Scientist: The surface this nanobody covers on its target, a dihydroneopterin aldolase family protein from Methanogenium, is a set of strands with a helix and loops alongside.

The target sequence is: MTRDDVQAAFEAGIKLGALYHQWVGTPISPDTAKSVETAIANAVALQPCVDSVSVTINTNMMEINSFGYSELAGKMLEVEIQTTVEDITCTASLKFDGEYPLMEIIDIDDRTGHPGN

The starting nanobody is: QVQLQESGGGLEQAGDSLRLSCAASGLDSVNAKIGWFRQAPGKEREFVAYIIIANGRTYYTNSVKGRFTISRDNAKNTVYLQMNSLKPEDTAVYYCARRDSFGRPYDLEAYDYWGQGTQVTVSS

Computed backbone of the complex, before any changes:
């Protein structure tokens, strides 16, 4: 791995960690989930190195309280992010694996297929 | 519905400047990106530059860094490619293209929508 590989992965990880802790606990319902997905994606897309982000909130995991809403939990979040540092692109995800809302590196593309000069 | 139309091509002398425009619609996706590609006679289509619509970040192929600038005007739904210090090697049909997908800037298969192209010719 090069220094740019490490930096791209670091940027992806810190963005996933930040969004998790910024948004978990937010009041949410099946009707508002789409608006929250959009808000998270827009906030992440502003940040350095971010090329792409996809946010899906699994409404099937919501437990609606007596007031008609839920609180966003980490297990509900499915996020994919792509960061680029120089010519290195890292894809990472946040997804519930059945036990834990796991953040992991999916792929680091090392310049294979990069156009020459 | 996404529609792309290039304009601004023409005949220039080496050292001159030219600005291409890409009129685009449907750029409200957070992941929307507009790229410029070019294809010289007898060659494969190659990546030139792209811009992320939501935040204005840009990427360039090495041969155009410092000479070309990609920019956007979101109010006009238009992306520009400012081409300075033109060289005969820049002669090509220039295409704008749109993607919303993940992937590297230069992955042709990631671009779902393409314009018709505009010819740029640079004489020595």
């Amino acid at each position: 791995m090069t220094r740019d590989d490490v930096q791209a992965a670091f940027e992806a990880g810190i963005k996933l960690g930040a969004l998790y802790h910024q948004w978990v606990g937010t009041p949410i319902s099946p009707d508002t989930a789409k608006s929250v997905e959009t808000a998270i994606a827009n906030a992440v897309a502003l940040q350095p190195c971010v090329d792409s982000v996809s946010v899906t909130i699994n409404t099937n995991m919501m437990e609606i309280n007596s007031f008609g809403y839920s609180e966003l939990a980490g297990k509900m979040l499915e996020v994919e992010i792509q960061t680029t540092v120089e010519d290195i692109t890292c894809t990472a995800s946040l997804k519930f694996d059945g036990e834990y809302p796991l953040m992991e590196i999916i792929d680091i593309d090392d310049r294979t297929g990069h156009p020459g000069n | 519905q996404v529609q792309l139309q290039e304009s601004g091509g023409g005949l220039e002398q080496a050292g001159d400047s030219l600005r291409l425009s890409c009129a685009a619609s449907g750029l409200d996706s957070v992941n929307a990106k507009i790229g410029w590609f070019r294809q010289a006679p007898g060659k494969e289509r190659e990546f030139v530059a792209y811009i992320i619509i939501a935040n204005g970040r840009t990427y360039y192929t090495n041969s155009v860094k410092g000479r070309f600038t990609i920019s956007r005007d979101n109010a006009k739904n238009t992306v520009y490619l400012q081409m300075n210090s033109l060289k005969p090697e820049d002669t090509a049909v220039y295409y704008c293209a749109r993607r919303d997908s993940f992937g590297r800037p230069y992955d042709l298969e990631a671009y779902d929508y393409w314009g018709q192209g505009t010819q740029v010719t640079v004489s020595s």

Colleague: All structures and binding effects here come from a model, with nothing measured. Numbering runs sequentially along each chain, without an antibody scheme. Each step mutates the parent, the best nanobody so far.

Scientist: What about V to I at position 30 in CDR1, with F to I at 102 in CDR3?

Colleague: That is predicted to impair binding severely. In the parent, V30 touches the target's helix at A41 and A45, while F102 lies across two target strands, at S52 to S54 and E80 to Q82. The variant has no reliable pose. Isoleucine may be a poor substitute for that broad ring, though either mutation could be responsible.

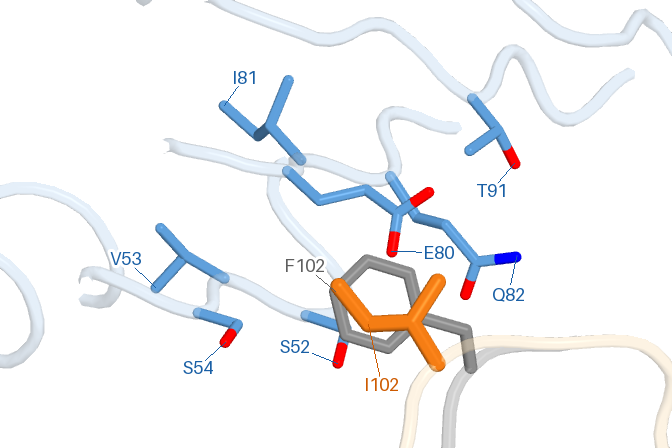
F to I at 102 beside target S52 to S54 and E80 to Q82, with the old side chain gray, the new one orange and target residues blue. In every panel, a dashed line is a polar contact in that particular model; only those that persist from model to model count as bonds in the text.

Scientist: And R to N at 57 in CDR2, with S to G at 101 in CDR3?

Colleague: Together they are predicted to boost binding greatly, giving a new parent. Position 57 only grazes the target near C49, before and after. G101 makes a backbone hydrogen bond to target S52, which serine merely brushed. Binder Y59 loses its bond to target D51, but binder K33 gains a salt bridge there, and binder N55 engages target L46 and Q47. The smaller residues may let the loops settle differently.

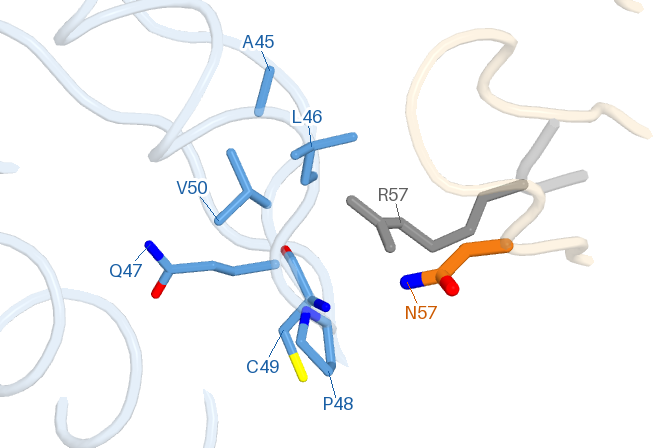
R to N at 57, with target A45 through V50.

Scientist: Suppose we change F to R at 102 and R to F at 104.

Colleague: The swap is predicted to diminish binding sharply, and no dependable pose emerges. It removes both the ring on the strands and R104's salt bridge to target D109. Composition is unchanged, so placement seems to matter.

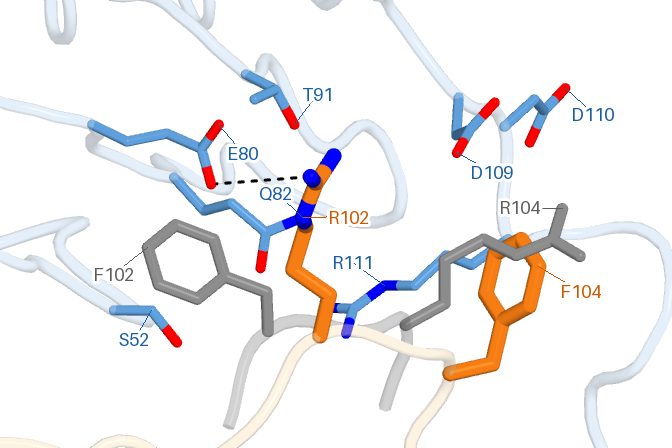
F to R at 102 and R to F at 104, with target S52, E80, Q82 and D109.

Scientist: How about N to W at 55 in CDR2, and Y to Q at 106 in CDR3?

Colleague: They are predicted to impair binding heavily, leaving the pose uncertain. N55 hydrogen-bonds to the target backbone at Q47 and V50, which bulky tryptophan probably cannot mimic. Y106 bonds to target D109 and R111 and rests against the latter, and glutamine lacks its ring.

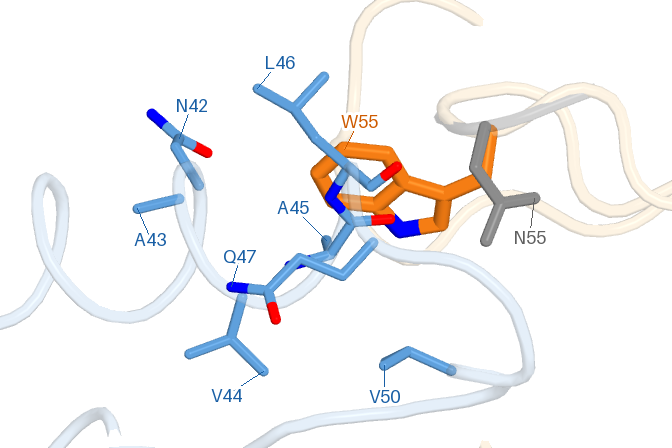
N to W at 55, overlaid on the parent's pose, with target L46, Q47 and V50.

Scientist: What do A to D at 32 in CDR1 and Y to N at 50 in CDR2 do?

Colleague: They are predicted to improve binding, and both carry forward. The contacts don't explain why. Position 32 has no stable contact either way, and N50 gives up tyrosine's hydrogen bond to target D51. Binder P105 gains contact with target R111, while binder Y59 and K65 lose interactions around target T84 and E86.

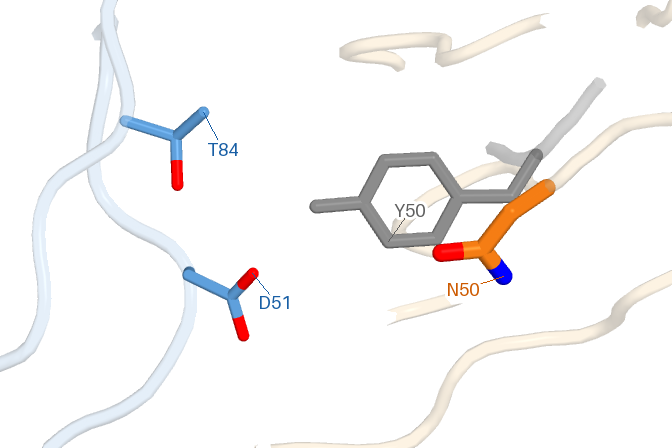
Y to N at 50, with target D51 and T84.

Scientist: What if we revert N to Y at 50, and add A to T at 110 in CDR3?

Colleague: Predicted binding stays about level, so the parent stands. Tyrosine recovers its bond to target D51, and position 110 makes no lasting contact in either form. That hydrogen bond appears optional.

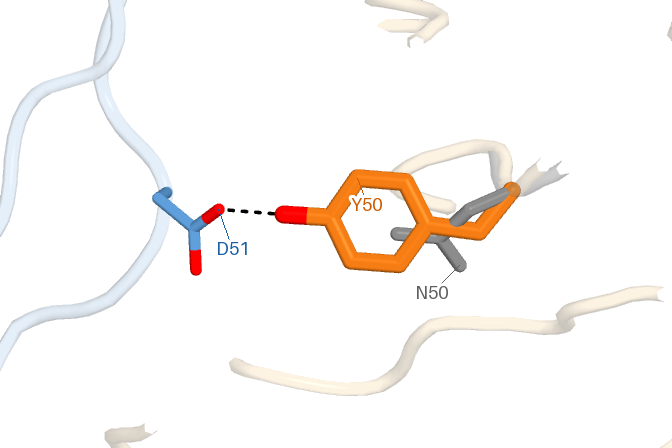
N to Y at 50, with target D51.

Scientist: Take G to D at 101, with R to Y at 104.

Colleague: This pair is predicted to leave binding essentially unchanged, and isn't kept. D101 retains the bond to target S52, which uses the binder's backbone. Y104 trades the salt bridge with target D109 for a hydrogen bond, and lies against target T89, D109 and R111. Those contacts may compensate for the lost charge.

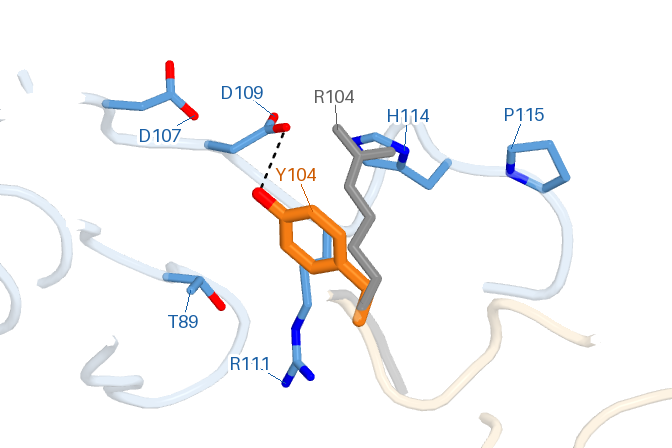
R to Y at 104, with target T89, D109 and R111.

Scientist: And K to F at 33 in CDR1, alongside F to P at 102?

Colleague: That combination is predicted to diminish binding drastically, with no trustworthy pose. K33 forms a salt bridge with target D51 and hydrogen bonds to its backbone and to target S52. Phenylalanine's side chain can do none of that. Proline, meanwhile, removes the ring at 102 and constrains the loop.

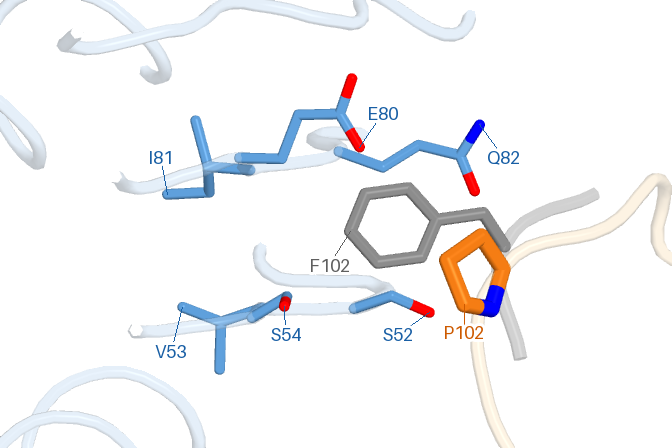
F to P at 102, overlaid on the parent's pose, with target S52 to S54 and E80 to Q82.

Scientist: Further along CDR3, what of L to P at 108 and E to G at 109?

Colleague: Little change in binding is predicted, and we keep the parent. Neither position holds the target steadily, before or after, which may explain the tolerance. Binder N57 and F102 pick up contacts with target C49 and T91 respectively, while binder P105 leaves target R111.

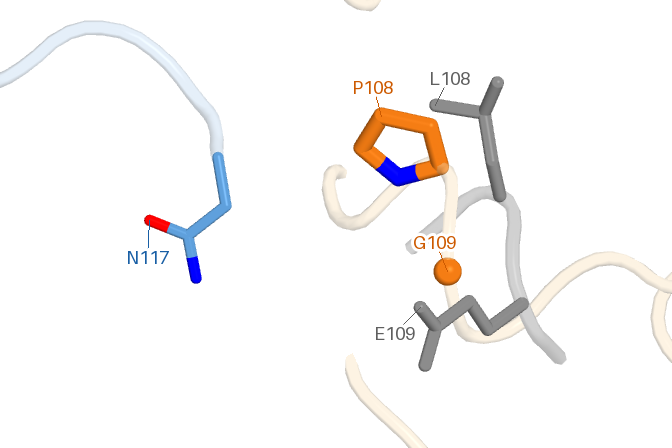
L to P at 108 and E to G at 109, with target N117.

Scientist: How do N to R at 55 and F to W at 102 fare?

Colleague: They are predicted to impair binding greatly, and the model finds no convincing pose. N55's compact amide bonds to the target backbone at A45, Q47 and V50, where arginine may be too long. Tryptophan keeps 102 aromatic but is larger. The two effects can't be separated.

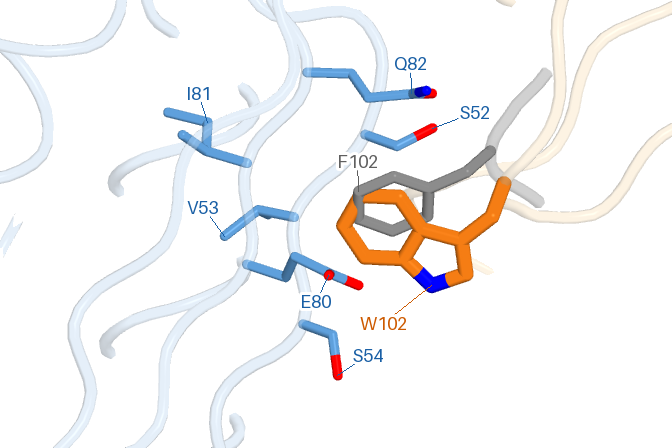
F to W at 102, with target S52 to S54 and E80 to Q82.

Scientist: Consider F to V at 102, with G to W at 103.

Colleague: This step is predicted to diminish binding steeply. Valine touches only target Q82, where phenylalanine spanned both strands. W103 keeps glycine's backbone bond to Q82 and adds contact with target D109, which apparently cannot replace the lost coverage.

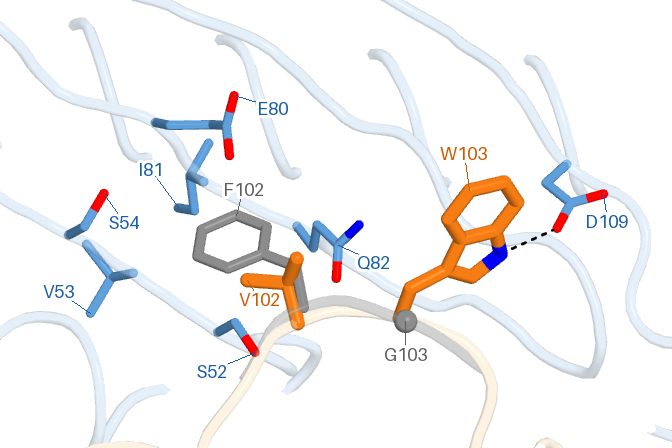
F to V at 102 and G to W at 103, with target S52 to S54, Q82 and D109.

Scientist: What about G to N at 103 and Y to F at 106?

Colleague: Binding is predicted to hold roughly steady, so neither is adopted. N103 loses the backbone bond and just skims target Q82. F106 rests on target R111 and P115 as tyrosine does, suggesting the hydroxyl is dispensable.

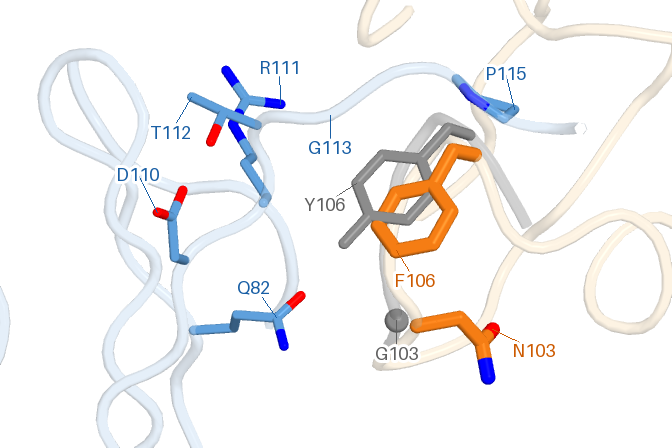
G to N at 103 and Y to F at 106, with target Q82, R111 and P115.

Scientist: And I to R at 52 in CDR2, with F to L at 102?

Colleague: These are predicted to impair binding profoundly, without a settled pose. Binder I52 sits against target D51. Arginine might seem suited to that acid, but could crowd binder K33, already paired with it. Leucine keeps 102 hydrophobic but lacks the flat face.

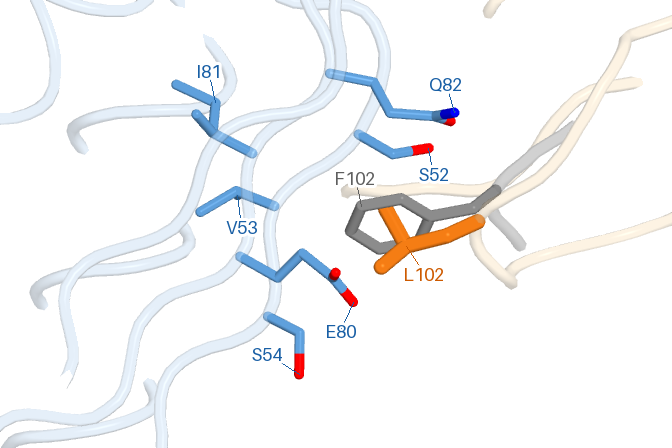
F to L at 102, with target S52 to S54 and E80 to Q82.

Scientist: What follows from N to E at 31 in CDR1 and G to Q at 101?

Colleague: They are predicted to diminish binding by a wide margin. N31's bond to the target backbone at V53 and G101's bond to target S52 both give way to glancing contacts. Binder V30 also leaves target A41, and binder Y59 shifts. Longer side chains may push the loops off the strand, and glutamate could be repelled by target D51.

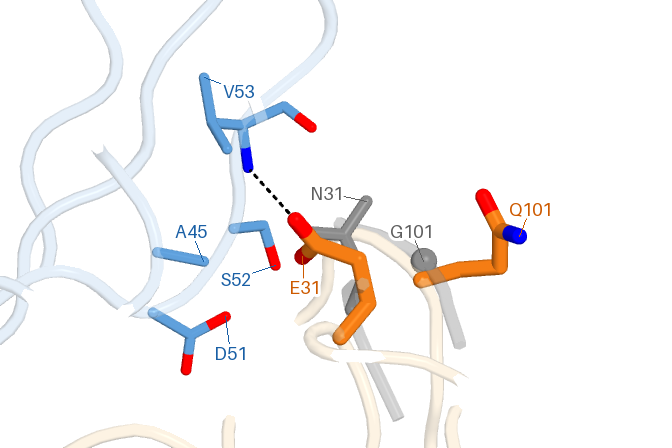
N to E at 31 and G to Q at 101, with target A45, D51, S52 and V53.

Scientist: How about I to V at 52, with L to P at 108?

Colleague: The pair is predicted to boost binding, and becomes the parent. V52 only brushes target V50 and D51, and position 108 still has no regular contact. Binder P105 leaves target R111, but binder N57, Y59 and T61 gain contacts with target T84, D87 and R111 respectively. Valine may let CDR2 reseat, although neither mutation appears alone.

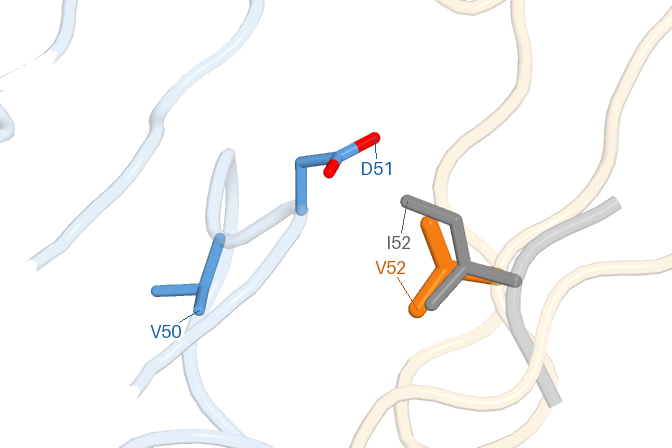
I to V at 52, with target V50 and D51.

Scientist: Which design comes out best overall?

Colleague: That one, carrying D32, N50, V52, N57, G101 and P108. It is predicted to bind far better than the start, with a confidently modelled interface.

Its sequence is: QVQLQESGGGLEQAGDSLRLSCAASGLDSVNDKIGWFRQAPGKEREFVANIVIANGNTYYTNSVKGRFTISRDNAKNTVYLQMNSLKPEDTAVYYCARRDGFGRPYDPEAYDYWGQGTQVTVSS

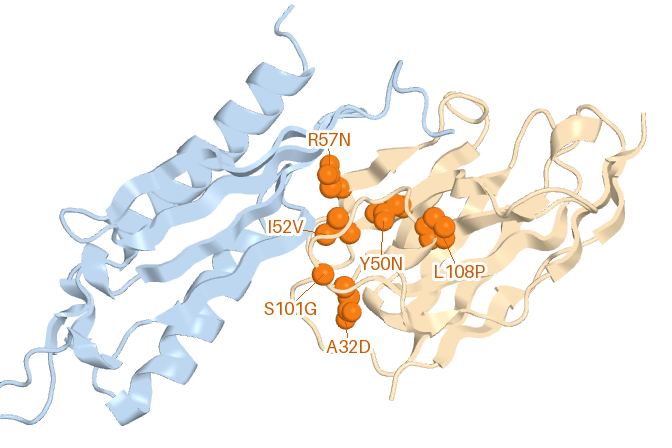
The final complex, target pale blue and binder pale orange, with side chains that differ from the start as orange spheres.

Scientist: So what does this target want from a binder?

Colleague: The predictions favor phenylalanine at binder position 102, spanning the target's strands. Every replacement fares much worse, though always alongside another mutation. They also favor positive residues, binder K33 and R99, at target D51, and compact amides, binder N31 and N55, bonding to target backbone.

Around that core, they favor a small hydrophobic residue at binder 52, a short residue at 101 whose backbone reaches target S52, arginine or tyrosine at 104 facing target D109, and a ring at 106 against target R111. Binder V30 covers the helix, while Y59 and K65 meet target E86 and D87. The modelled pairings suggest avoiding longer or bulkier side chains at binder 31, 52 and 55, and losing either the charge at 33 or the phenylalanine at 102.